Student: The target is a HEAT repeat-containing PBS lyase from Myxococcaceae: MIALSRDSDEDVRNRATFSLGSQAEEVDTPELRDALFDRLTESDMELRGEALVGLALRKDPRVLEPLRRELESSEVVVLAVEAAEKLEDTSLLPLLHRLRDRAGDANSYFRSVLADAIAHLEALAR

The starting minibinder is: NSKEKAERFKLLIKLVLEELEEVMKEVEEEGLDGLSAEELAEKIWERVRKAFFKEYPDFDEKEVKKLAYRFMYLNNSPFSDVYIYRPKNQ

Modelled complex:
Amino acid sequence: MIALSRDSDEDVRNRATFSLGSQAEEVDTPELRDALFDRLTESDMELRGEALVGLALRKDPRVLEPLRRELESSEVVVLAVEAAEKLEDTSLLPLLHRLRDRAGDANSYFRSVLADAIAHLEALAR
Amino acid sequence: NSKEKAERFKLLIKLVLEELEEVMKEVEEEGLDGLSAEELAEKIWERVRKAFFKEYPDFDEKEVKKLAYRFMYLNNSPFSDVYIYRPKNQ
């Protein structure tokens, strides 16, 4: 892990290390969850998005309200949509539907991730 | 297991960084300035996909693509519009 994070571009390496850490769902401690939760106040939308995904993978219930706020914001990082899919809380479906309705001008990648998240949660709701 | 997961992530990161560098070099040298950020991201993804799935053919392509896209937009301004929805008239 540390060796992987030490490329020539330290900034990219540091963010890649964080992404790997948030995705390693088999590592789950209260300290890790608290660190992820603390990062939800970052001004950088990507860092907030990574924290949302990390908490959602671990099913930390504290993620739900911050995740709702991110999905309701005028600007939405795609990682918030991914977090909704991973959390698997079908109460998020109305927010995802409203986002789809207002984000028709989003790029095709964002729209595909959103469609996948909606389909996943709709299957769970049945 | 965690060792296999780490090896997969290491390969994916390596491939993304290598192909990103190569595609950006081609843009500089060959005048691919007409490509959007989305088109560049897909170009990089196609190269990464071919190499990654040669080694790990059984993995969920959608999940691998999402990880690859996350690595592409780290500190790279051309790709920020791919990852963030921003209303045009707000």

Tutor: All structures and binding outcomes here are computed predictions, untested by experiment.

Student: Evaluate binder mutations K5R, F9L, K10Q and Y69M: better, worse or equivalent?

Tutor: Predicted equivalent, so the start remains the working design. R5 gains a salt bridge to target E25 and hydrogen bonds to the nearby backbone, while L9 loses the packing against target L20 and Q23. These may cancel.

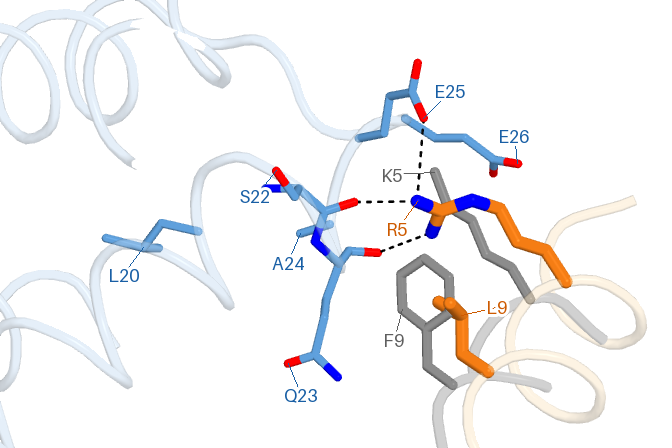
K5R and F9L near target L20, Q23 and E25, with old side chains gray, new ones orange and target residues blue. These views use one predicted model apiece and draw its polar contacts as dashes; the discussion ignores those that don't recur across predictions.

Student: Could K10R, L17D and V82A give a tighter hold?

Tutor: No, the predicted hold stays similar, and none is kept. The binder shifts, and A82 retains its backbone hydrogen bond to target N107 but leaves target Y109. The other two positions make no lasting contact.

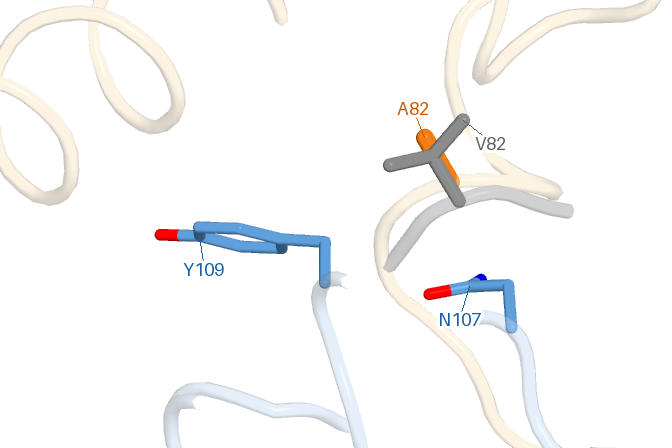
V82A beside target N107 and Y109.

Student: Describe the predicted consequence of S2K, E63K and R70T.

Tutor: Decline. This mutant cannot be placed reliably on the target. Binder E63 and R70 had formed salt bridges with target K86 and E50, respectively, so losing those pairs is a plausible cause.

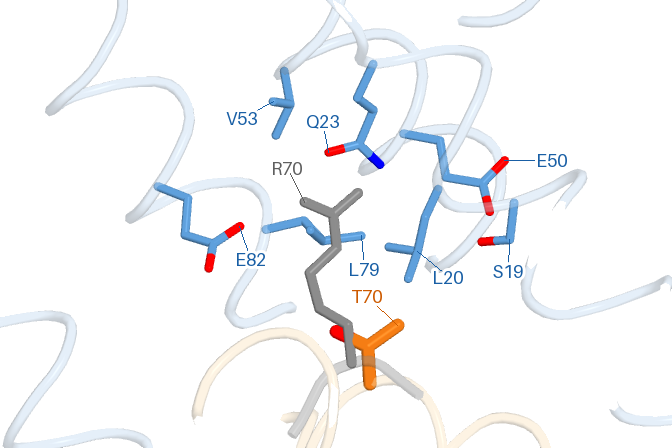
R70T with target E50 and L79.

Student: Do I13L and K62R improve binding?

Tutor: Yes, in the prediction, and this becomes the working design. R62 keeps lysine's salt bridge to target D116, while L13 loses contact with target L20. The binder shifts, adding contacts with target F18, S108 and V113, which may explain the gain.

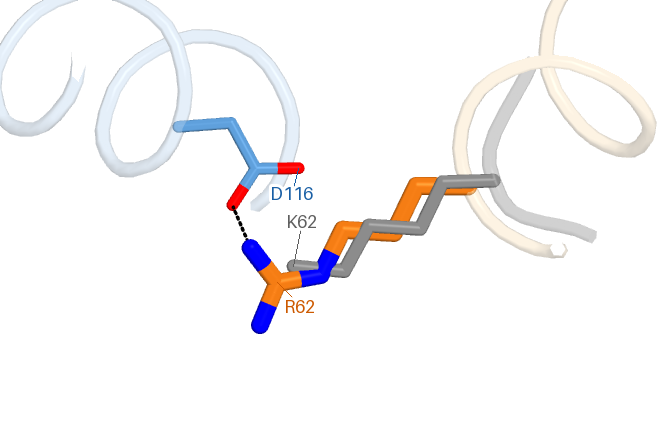
K62R beside target D116.

Student: How do V27A, F59Y, L74M and Y83R rate: better, worse or equivalent?

Tutor: A better predicted binder, and all four carry forward. R83 keeps the backbone hydrogen bond to target V78 and adds a salt bridge to target E46, which tyrosine cannot make. That probably helps, though it isn't isolated. M74 still rests on target F18 and gains a backbone hydrogen bond to target R15. Binder positions 27 and 59 lie outside the interface.

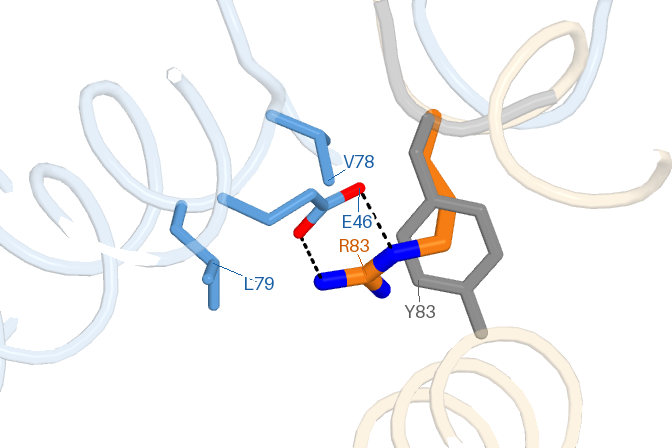
Y83R with target E46 and V78.

Student: Could K5R, F52Y and P78K tighten the hold?

Tutor: Yes, the predicted hold is far tighter, and all three join the working design. R5 moves its salt bridge from target E25 to E26. Y52 and K78 make no steady contact, but binder Y73 gains hydrogen bonds to target N14 and E50, and binder S80 to target E46. Since K5R also appeared in a neutral mutant, the gain may be an indirect effect of the other two.

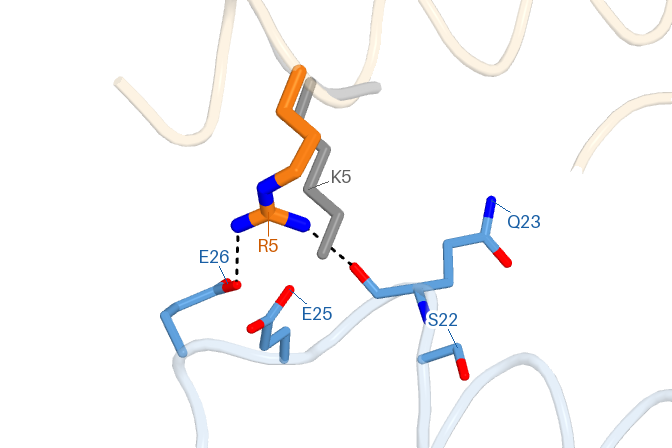
K5R near target Q23, E25 and E26.

Student: What is predicted for R62E, M74L, S80E and R83Y?

Tutor: Decline. E62 now faces target D116 with a like charge. Target E46 loses both its salt bridge and its hydrogen bond, and has binder E80 nearby instead. These acidic sites probably repel the new glutamates. L74 keeps methionine's contacts.

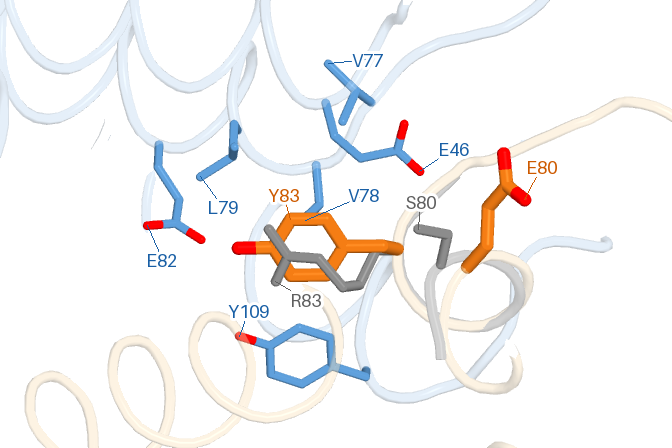
R83Y and S80E near target E46, V78 and L79.

Student: Do R5F and F71M improve binding?

Tutor: No, predicted binding worsens. F5 cannot reproduce arginine's bonds to target Q23 and E26, and M71 gives up the ring's packing against target F18. Either loss could contribute.

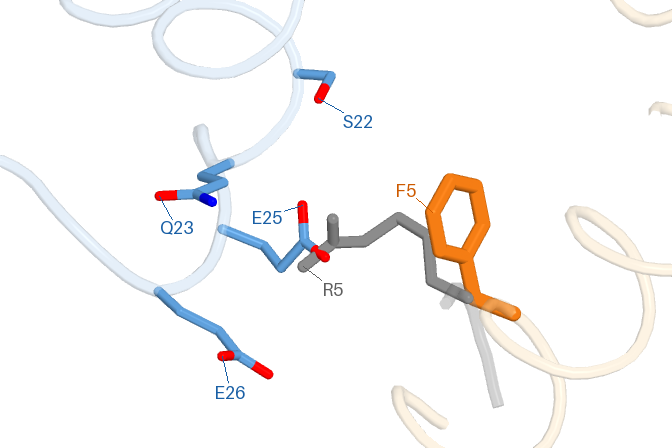
R5F near target Q23 and E26.

Student: Evaluate E38N, Y85I and R86N: better, worse or equivalent?

Tutor: A worse predicted binder. I85 keeps its backbone pairing with target V76 but loses tyrosine's contacts with target R102, D105 and A106. N86 drops the salt bridge to target E75. N38 still hydrogen-bonds to target S108, so the two loop mutations seem likelier causes.

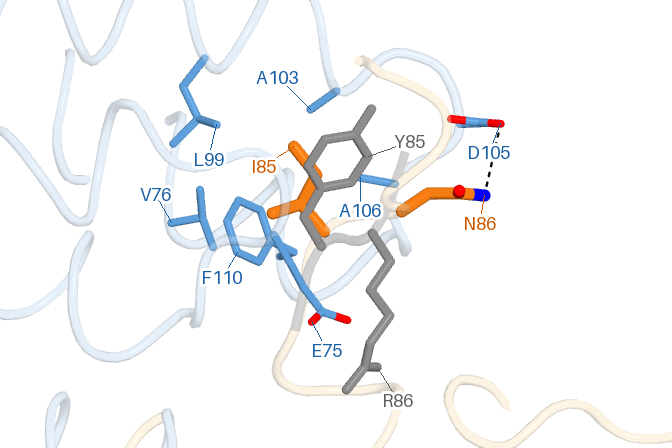
Y85I and R86N with target E75, V76, D105 and F110.

Student: Could D81E and P87F give a tighter hold?

Tutor: No, the modelled hold stays similar, so neither is kept. F87 adds a backbone hydrogen bond to target S74, with no evident benefit. E81, like the aspartate, only grazes target N107.

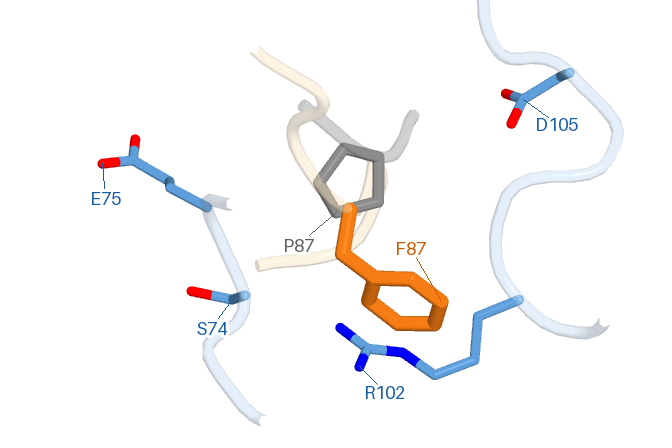
P87F beside target S74 and E75.

Student: What is the predicted effect of R5K and M74L?

Tutor: None. K5 forms a salt bridge with target E25 instead of E26, and L74 still lies against target F18. Preserving charge and hydrophobicity seems sufficient here. The working design stays.

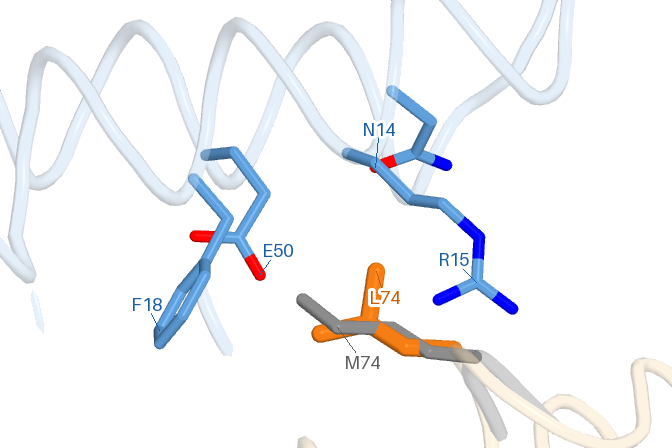
M74L with target N14, R15 and F18.

Student: Do E38Y, Y69W, S80D and Y85F improve binding?

Tutor: No, it is predicted to weaken. D80 loses serine's hydrogen bond to target E46, again suggesting that an acid is unwelcome there. Y38 and F85 pack against the target but lose hydrogen bonds, while W69 stays on target Y109. No single cause is isolated.

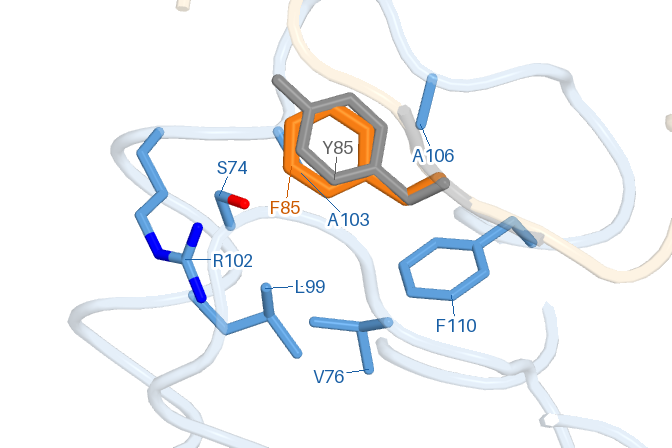
Y85F among target L99, R102, A103 and F110.

Student: Is the mutant with E38A and F71L better, worse or equivalent?

Tutor: Predicted equivalent, and not kept. A38 loses the hydrogen bonds to target S108, and L71 the packing on target F18. Both interactions look dispensable, which points toward R5F as the cause of the earlier decline with F71M.

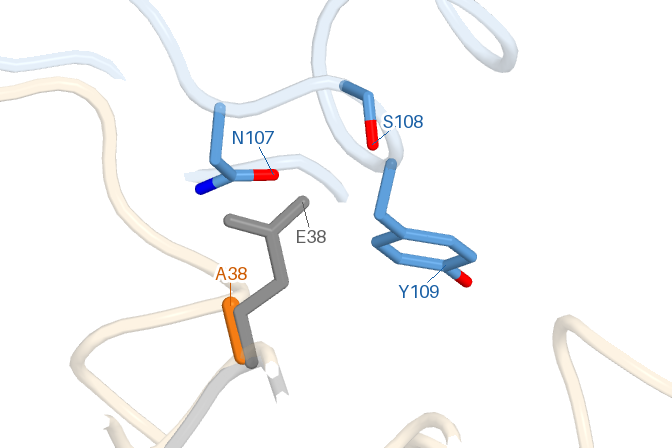
E38A near target S108 and Y109.

Student: Could F9Y, F71L and Y85R tighten the hold?

Tutor: No, the predicted hold is far looser. Y9 keeps phenylalanine's contacts, and F71L was just tolerated, so suspicion falls on R85. It replaces an aromatic ring with a positive charge close to target R102, and loses the hydrogen bond to target D105. Binder Y73 and S80 also lose their hydrogen bonds.

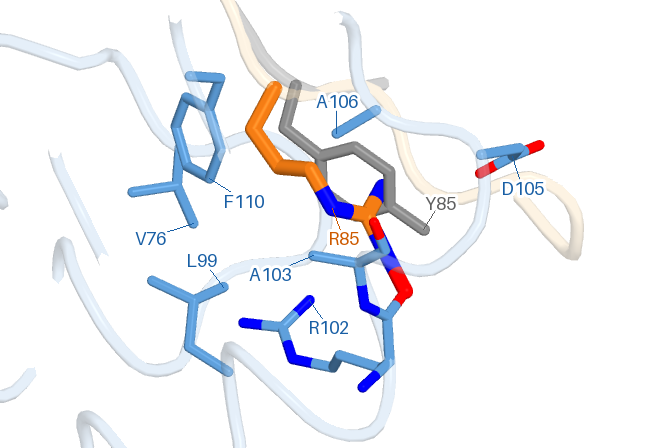
Y85R among target R102, D105 and F110.

Student: Give a verdict on the predicted consequence of E63G, K66A and Y73L.

Tutor: Decline. G63 and A66 lose salt bridges to target K86 and E85, respectively. L73 still touches target E46 but has no hydroxyl for target N14 and E50. Any of these losses could matter.

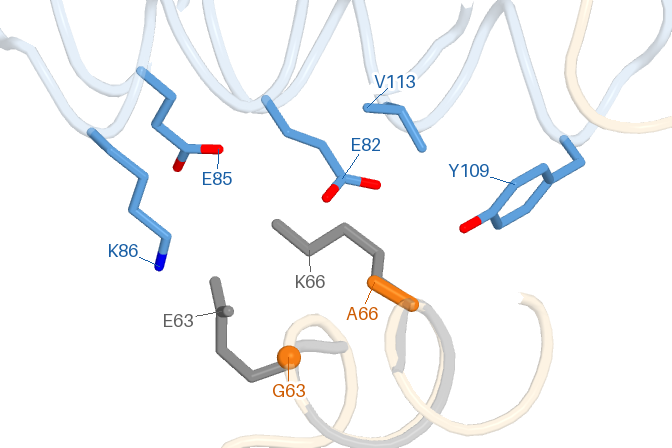
K66A and E63G near target E82, E85 and K86.

Student: Do R62Q, L67A, M74F and Y85F improve binding?

Tutor: No, the prediction is roughly neutral, and the working design stands. Q62 replaces the salt bridge with hydrogen bonds to target S112 and D116. A67 leaves target F18, while F74 stays against it. F85 still packs against target A103, A106 and F110, suggesting that the ring matters more than the hydroxyl.

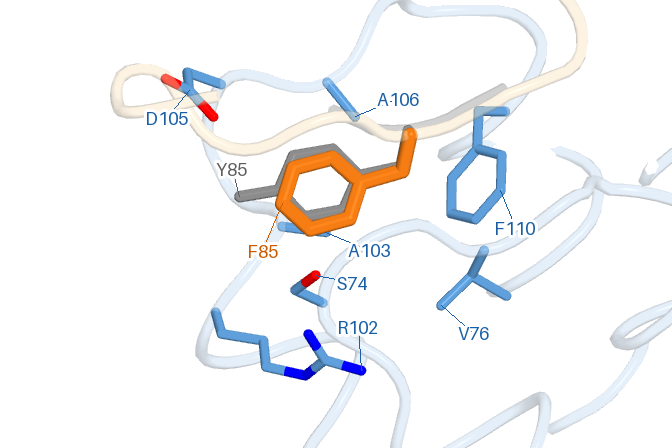
Y85F with target A103, A106 and F110.

Student: Which design is best overall?

Tutor: The one carrying K5R, I13L, V27A, F52Y, F59Y, K62R, L74M, P78K and Y83R, predicted to bind far better than the start: NSKERAERFKLLLKLVLEELEEVMKEAEEEGLDGLSAEELAEKIWERVRKAYFKEYPDYDEREVKKLAYRFMYMNNSKFSDVRIYRPKNQ

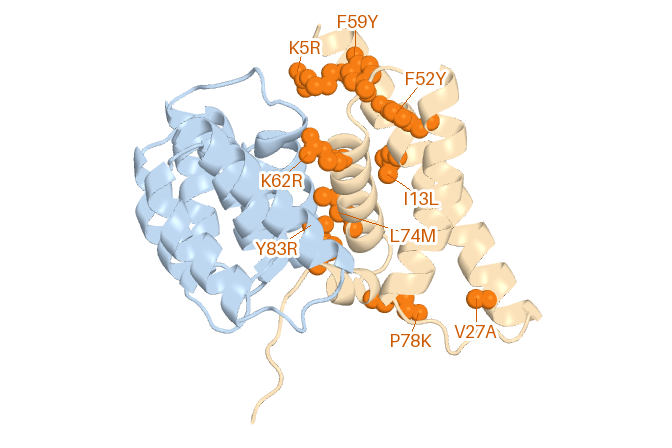
The final complex, with the target pale blue, the binder pale orange and side chains that differ from the start as orange spheres.

Student: What does this target want from a binder?

Tutor: The predictions favor positive or hydrogen-bonding partners for its acidic residues. That means arginine or lysine at binder position 5 for target E25 or E26, arginine or glutamine at 62 for target D116, and binder S80 and R83 for target E46. They also favor retaining the binder's salt-bridging E63, K66, R70 and R86, along with Y73, though these were only changed in groups.

For packing, they favor an aromatic ring at binder position 85 against target A103, A106 and F110, and a hydrophobic side chain at 74 against target F18. The backbone of binder residues 83 and 85 pairs with target V78 and V76.

They disfavor acids at binder positions 62 and 80, phenylalanine at 5, and isoleucine or especially arginine at 85.